User: How does an antibody grip a helical surface crowded with carboxylates, which are costly to pull out of water, when only a few nonpolar side chains lie among them? That is the problem at this site on a bacterial replication regulatory protein.

The target sequence: MNKQQQTALNMARFIRSQSLILLEKLDALDADEQAAMCERLHELAEELQNSIQARFEAESETGT

The starting antibody Fv: VH: QVQLQQSGAELVRPGTSVKVSCKASGYTSTSKAAEWIKQRPGQGLEWIGVIYANLGEINYNEKFRVKATLTADKSSSTAYMQLSSLTSDDSAVYFCARRKRTYWGQGTLVTVSA VL: DIVMTQAAPSVPVTPGESVSISCRSSKSLSSPLADRGIFWFLQRPGQSPQVLIYRASDRHSGVPDRFSGSGSGTAFTLRISRVEAEDVGVYYCMQFYKGTGTFGSGTRLEIK

Here is the predicted structure of the unmutated complex.
Amino acid sequence: MNKQQQTALNMARFIRSQSLILLEKLDALDADEQAAMCERLHELAEELQNSIQARFEAESETGT
Amino acid sequence: QVQLQQSGAELVRPGTSVKVSCKASGYTSTSKAAEWIKQRPGQGLEWIGVIYANLGEINYNEKFRVKATLTADKSSSTAYMQLSSLTSDDSAVYFCARRKRTYWGQGTLVTVSA
Amino acid sequence: DIVMTQAAPSVPVTPGESVSISCRSSKSLSSPLADRGIFWFLQRPGQSPQVLIYRASDRHSGVPDRFSGSGSGTAFTLRISRVEAEDVGVYYCMQFYKGTGTFGSGTRLEIK
């Protein structure tokens, strides 16, 4: 993986991590509907991280 | 003080529909989310679904997706569950719950009898 | 589809002693959202269920500290120390995950 690809993957990991922190804060505020939205955000962030990682690992194997 | 008051017991015939209500009072939150849970006599709890009325979103347990229809009236803080095509397997107590199952209604007995 | 299994349908206990109630998820869920969605409930005879534990280990307001939750992944435990007569009822675990919930089969606590 090149440095730009690694930076993008690290940013995706950060977004995933921050969505959990936000979820914990929304729970503490009893914002159950916003917490439900935030759960979906976290699931999508996890999917995005996994998709980015799989793509960039495939490109590294082909000698990009 | 939060209270969830459910509509009264229903005695209904097979093949008909029934609509159960759950009215919230004493809320300090603007949330309009409600969950529904089934309990057959002498048996355990089954989660039916959740409605997030402010979001316009409904999630069902797939087992109940055809059987149950969740609706809400946000202005009155009342959630509804309609059960369709009733059979004896639908005879149960139905609970509503809010705030991630923090508050529960008293339950509504539905009896399906020929 | 997640199945929550409570292997013991009932557990007898002598008043004043401790008991553990087990709950197992059918899927190994490595997501932090999975453990966050673990709840424990008590249903006393003739009553609506009441929440005891949320997020696998956090006691709900007003629940005595003799109730504690633990576990992660696929295995979760509710421990009740110094069991009292008012603890009689059926205990349910539940997992709320990806917008839907699943209850365990229930474990009846019996004083003897």

Reply: It has to repay the lost water with well-placed contacts. All the structures and binding changes here are computed predictions, not measurements. H: and L: mark the binder's heavy and light chains, target residues have no prefix, and numbering is sequential along each chain. Each round is compared with the parent, the best design so far.

User: The first round is H:S29->N/H:R99->Y/L:L33->F. H:S29 grazes D30, H:R99 forms a salt bridge with it, and L:L33 rests against E39, H42 and E43. Is this a gain-of-affinity combination?

Reply: No, it reduces predicted affinity, so the parent stays. No reliable bound structure emerges. Losing the charge pair with D30 is a plausible cost, but the edits cannot be separated.

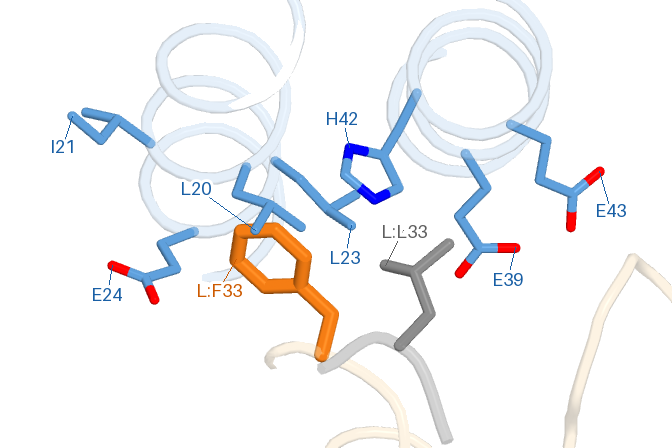
L:L33->F is overlaid on the parent's pose near L23, E39, H42 and E43, with the old side chain gray, the new one orange and target residues blue. Throughout, dashed lines are the polar contacts of just the one model drawn; a bond that most other predictions lack is treated as absent in the text.

User: H:S31 hydrogen-bonds to D32, L:L33 lies on E39, H42 and E43, and L:F96 brushes E39. In which direction does H:S31->E/L:L33->I/L:F96->L push binding?

Reply: Sharply downward in the prediction, with no dependable pose. Isoleucine branches closer to the backbone than leucine and may fit the helix poorly, though either other edit could be responsible.

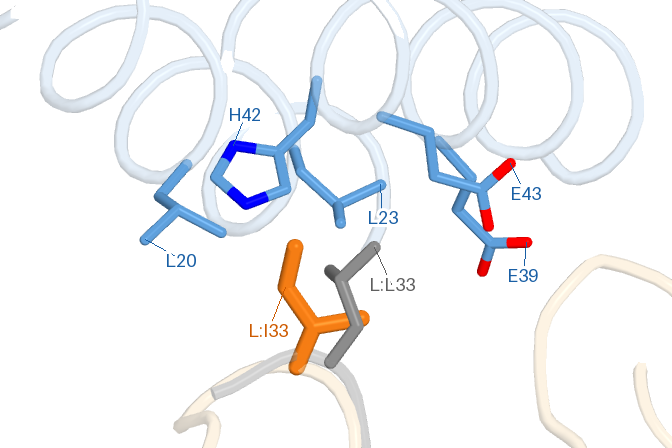
L:L33->I is overlaid on the parent's pose beside E39, H42 and E43.

User: H:A53 just reaches E33, while H:R99 pairs with D30 and L:L33 covers its helical patch. Is binding preserved, improved, or reduced following H:A53->G/H:R99->T/L:L33->R?

Reply: Reduced, the model predicts, and the new contacts are uncertain. Threonine cannot replace the salt bridge, and an arginine elsewhere on this acidic surface apparently does not rescue the combination.

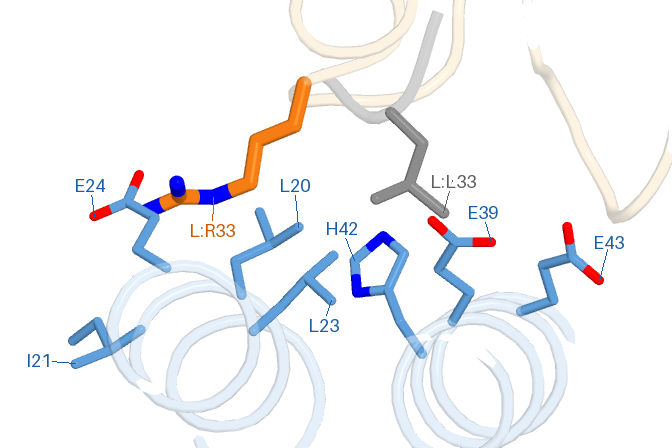
L:L33->R is superimposed on the parent's pose near E24, E39 and E43.

User: H:S31->G removes the hydroxyl that bonds to D32. Does the binder then hold the target more or less avidly?

Reply: Apparently neither; predicted binding looks about the same, and the edit is not kept. Glycine makes a backbone-to-backbone hydrogen bond with D30, while H:K32 and H:N54 each lose a bond to E33. Gain and losses may roughly cancel.

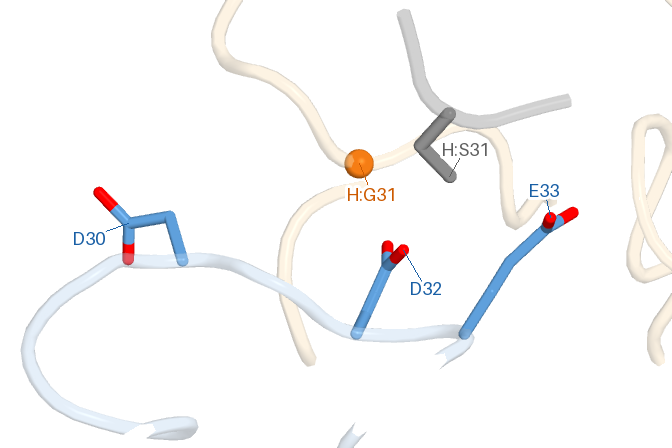
H:S31->G is shown with D30, D32 and E33.

User: The H:K32 backbone bonds to E33, L:L33 meets E39, H42 and E43, and L:R36 lies against L23 while bridging D27 and E39. True or false: H:K32->L/L:L33->F/L:R36->N changes binding very little.

Reply: True, as modelled, and the parent stays. However, the antibody sits differently: the H:L32 backbone bonds to E24, L:F33 skims E33, and L:N36 rests on D32. The tie therefore says little about how these residues suit the original pose.

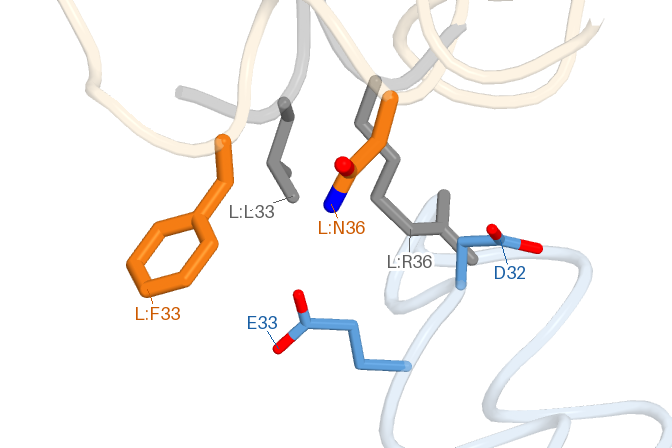
L:R36->N/L:L33->F appears near D32 and E33, with the parent laid onto the variant's pose.

User: H:Y52 presses against E33 and A36, and H:K32 has its backbone bond to E33. Does H:K32->I/H:Y52->G bring a gain in affinity?

Reply: No, predicted affinity falls steeply, and the binder cannot be placed with confidence. Deleting the aromatic ring probably leaves a gap, and the branched isoleucine may also constrain its loop.

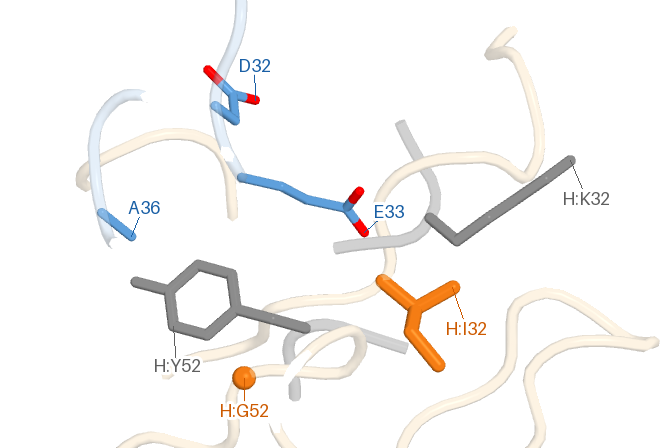
H:K32->I/H:Y52->G is shown with D32, E33 and A36.

User: H:Y52 covers E33 and A36, H:L55 covers E33 and M37, and L:F96 grazes E39. Which way does H:Y52->H/H:L55->A/L:F96->Y push binding?

Reply: Far downward, by the prediction. There is no trustworthy pose, but both heavy-chain edits shrink side chains around E33, which may sacrifice some of the site's scarce nonpolar contact.

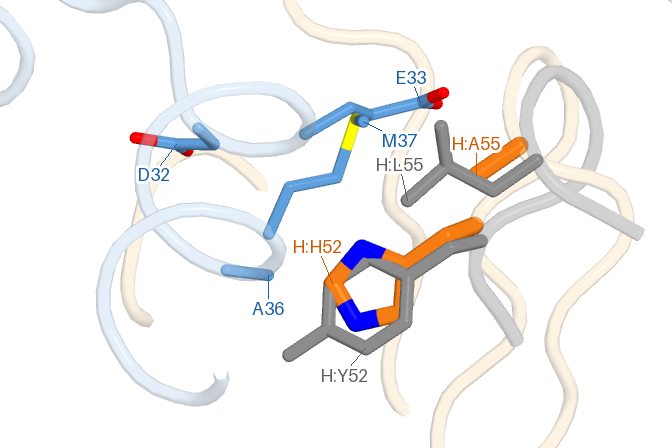
H:Y52->H/H:L55->A is shown with E33, A36 and M37.

User: H:Y52->R/H:R99->N replaces the ring on E33 and A36 and the salt bridge to D30. Is binding preserved, improved, or reduced?

Reply: Greatly reduced in the model, with no clear bound arrangement. Arginine might seem a natural partner for E33, but it may not reproduce the ring's fit, and D30 loses its positive partner at the same time.

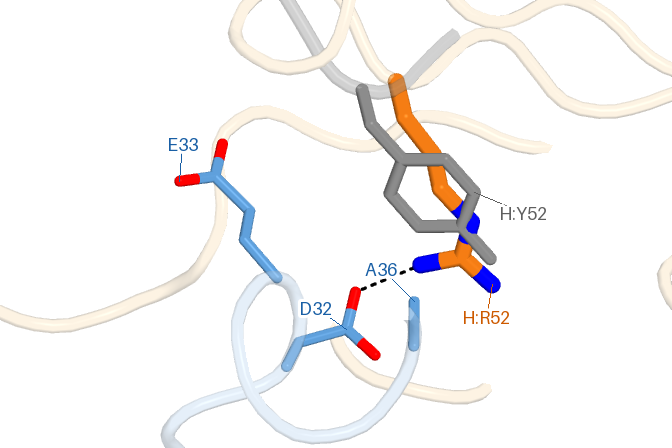
H:Y52->R is shown with D32, E33 and A36.

User: H:N54 nestles against E33, hydrogen-bonding through both backbone and side chain. After H:N54->T, does the antibody bind more or less avidly?

Reply: Less avidly, the prediction suggests, so the starting design remains the parent. The new contacts are unresolved, but this lone edit points to the asparagine itself. Threonine probably lacks the amide's reach and geometry.

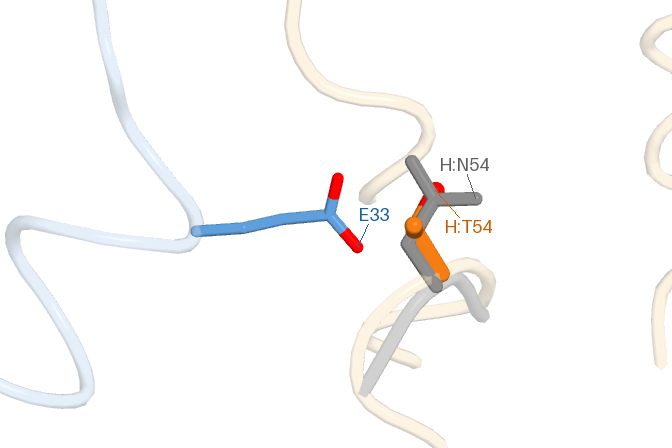
H:N54->T is overlaid on the parent's pose beside E33.

User: H:S31 bonds to D32, H:A33 touches E33, and L:A56 has no consistent contact. True or false: H:S31->D/H:A33->M/L:A56->V changes binding very little.

Reply: False; predicted binding improves, and this becomes the parent. H:D31 hydrogen-bonds to the backbone of D32 and E33, and both it and H:M33 lean on D32. L:V56 still has no regular partner. The backbone bonds and packing may outweigh the repulsion between H:D31 and those two acids, though no single edit can be credited.

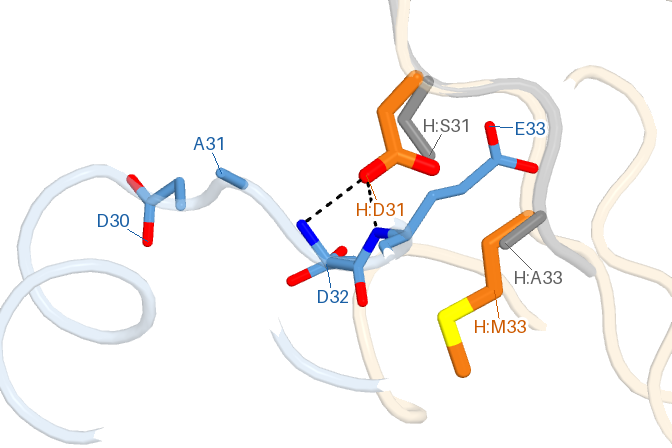
H:S31->D/H:A33->M is shown with D30, A31, D32 and E33.

User: L:P32 sits against the target's L20. Is L:P32->L a gain-of-affinity substitution?

Reply: No, it reduces computed affinity. Leucine touches L20 too, so the contacts do not explain the loss. Perhaps proline's rigidity helps to shape the loop.

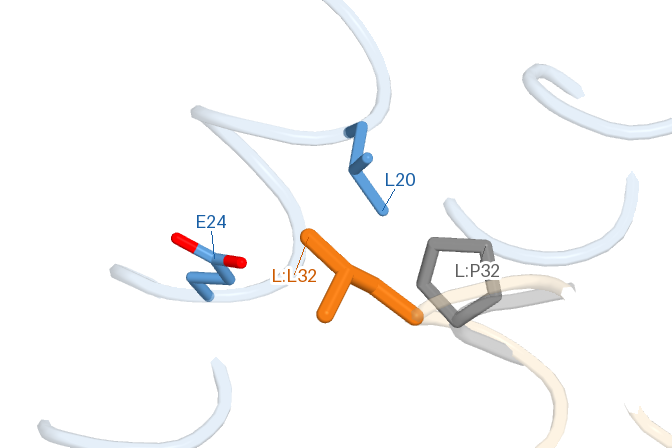
L:P32->L is shown with the target's L20 and E24.

User: H:E57 forms a salt bridge with R40, and L:R36 pairs with D27 and E39 while touching L23. In which direction does H:E57->L/L:R36->S push binding?

Reply: Steeply downward, as computed, leaving no reliable pose. Neither replacement is charged, so the likely cause is the loss of salt bridges from both chains at once.

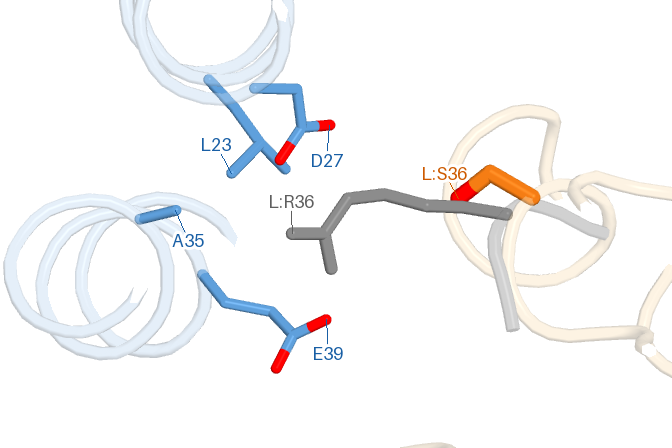
L:R36->S is overlaid on the parent's pose near L23, D27 and E39.

User: Neither H:A34 nor L:D35 keeps in contact with the target. Is binding preserved, improved, or reduced following H:A34->V/L:D35->Q?

Reply: Improved in the prediction, and both edits carry forward. The new residues make no lasting contact either, but L:Y97 now hydrogen-bonds to E43, and L:K98 gains a backbone bond to E39 and a salt bridge with E43. The effect looks indirect: valine may adjust internal packing, while glutamine removes a negative charge near an acidic target.

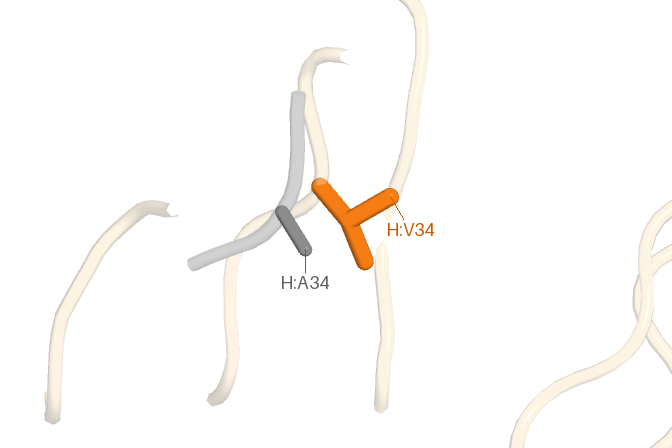
H:A34->V is shown with no target residue close enough to draw.

User: H:L55 lies on E33 and M37 with a backbone bond to E33, H:E57 pairs with R40, and L:Y97 bonds to E43. After H:L55->R/H:E57->R/L:Y97->H, is binding more or less avid?

Reply: Much less avid, it seems from the model. H:R55 only skims E33 and M37, H:R57 lies against the equally positive R40, and L:H97 hardly reaches E39 and E43. L:K98 also loses its salt bridge. Turning attraction into repulsion probably compounds the poorer packing.

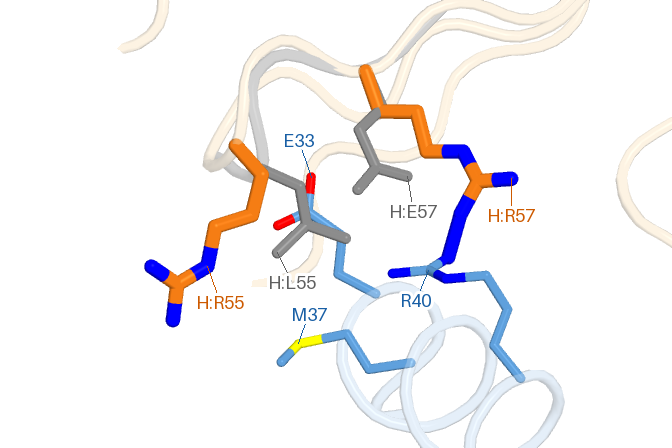
H:L55->R/H:E57->R is shown with E33, M37 and R40.

User: L:Y97->S shortens the side chain that hydrogen-bonds to E43. True or false: compared with the parent, binding changes very little.

Reply: True, by the prediction, and the parent keeps its tyrosine. Serine merely brushes E39, and both that hydrogen bond and the L:K98 salt bridge to E43 disappear. These links seem to add little, perhaps because water serves E43 nearly as well.

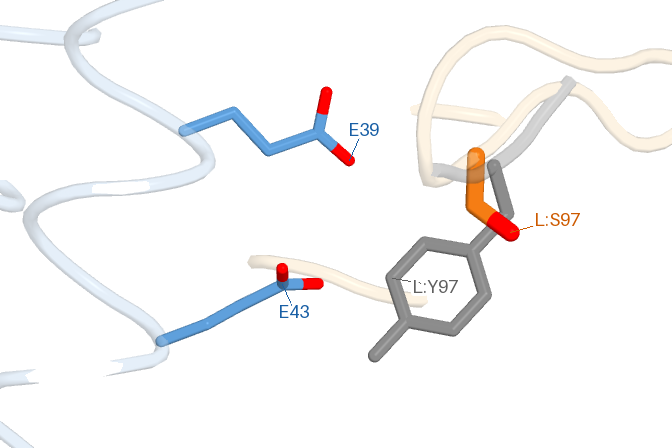
L:Y97->S is shown with E39 and E43.

User: H:K32 bonds to E33 through its backbone. Is H:K32->G a gain-of-affinity substitution?

Reply: Yes, predicted affinity improves, making this the new parent. Glycine retains the same bond, so that contact alone does not explain the gain. Its conformational freedom may let the loop settle against E33 with less strain.

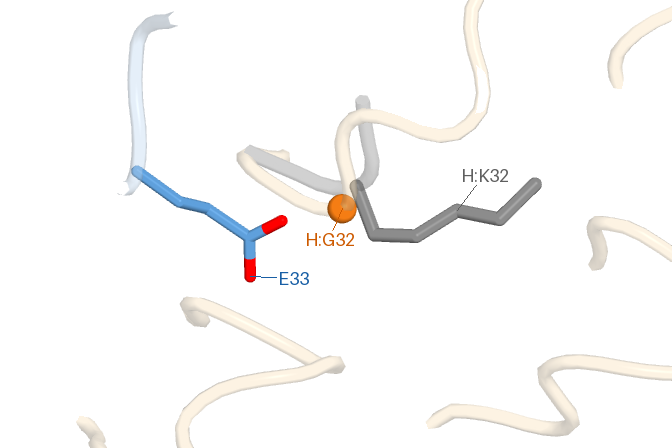
H:K32->G is shown beside E33.

User: With H:G32 now supplying that backbone bond, in which direction does H:G32->P push binding?

Reply: Downward, the model predicts, so glycine stays. Proline touches E33 without the hydrogen bond, and neighbouring H:D31 loses its packing on D32 and its bonds to the backbone of D32 and E33. Proline has no amide hydrogen to donate, and its ring probably distorts the loop.

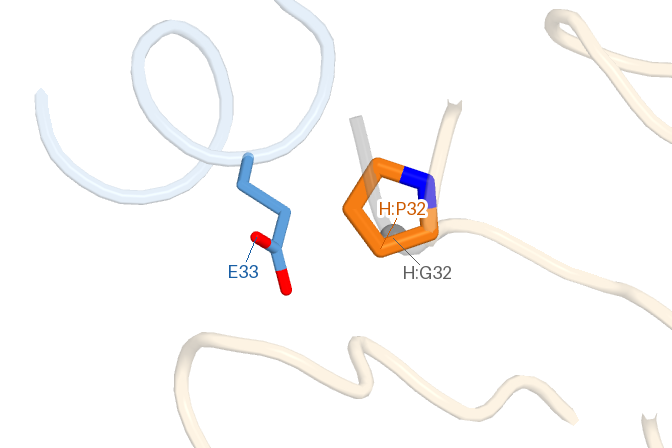
H:G32->P is shown beside E33.

User: Which design is best overall?

Reply: The one carrying H:S31->D/H:K32->G/H:A33->M/H:A34->V/L:D35->Q/L:A56->V. It is predicted to bind far better than the start, with a confidently modelled interface.

Its sequence: VH: QVQLQQSGAELVRPGTSVKVSCKASGYTSTDGMVEWIKQRPGQGLEWIGVIYANLGEINYNEKFRVKATLTADKSSSTAYMQLSSLTSDDSAVYFCARRKRTYWGQGTLVTVSA VL: DIVMTQAAPSVPVTPGESVSISCRSSKSLSSPLAQRGIFWFLQRPGQSPQVLIYRVSDRHSGVPDRFSGSGSGTAFTLRISRVEAEDVGVYYCMQFYKGTGTFGSGTRLEIK

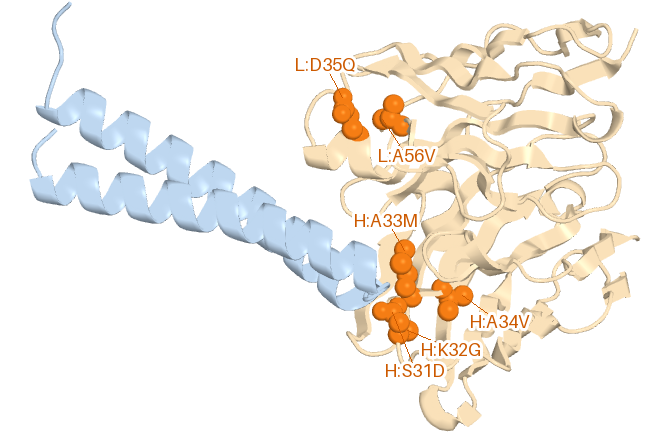
The whole final complex has the target in pale blue and the binder in pale orange, with side chains that differ from the start as orange spheres.

User: What does this target want from a binder?

Reply: The predictions favor a close fit around D32 and E33, built largely on hydrogen bonds involving backbone. H:D31 reaches the target's main chain, while the backbones of H:G32, H:A53, H:N54 and H:L55 bond to E33. Single edits support a flexible glycine at H:32, an asparagine amide at H:54 and, over on L20, a proline at L:32.

Around that centre they favor bulky, uncharged packing: H:M33 on D32, aromatic H:Y52 on E33 and A36, H:L55 on M37, and L:L33 among L23, E39, H42 and E43. They also favor specific charge pairs: H:R99 with D30, H:K100 with D27 and D32, L:R36 with D27 and E39, and H:E57 with R40. These preferences are less certain, since they rest on combined edits or, for H:K100, on the structure alone. The links from L:Y97 and L:K98 to E43 look dispensable, and positions outside the contact surface are worth varying.

The predictions argue against proline at H:32, shrinking H:Y52 or H:L55, stripping the salt bridges of H:E57, H:R99 or L:R36, and placing a positive charge opposite R40. Acidic as this site is, they favor positive side chains where these meet a particular carboxylate without displacing good packing.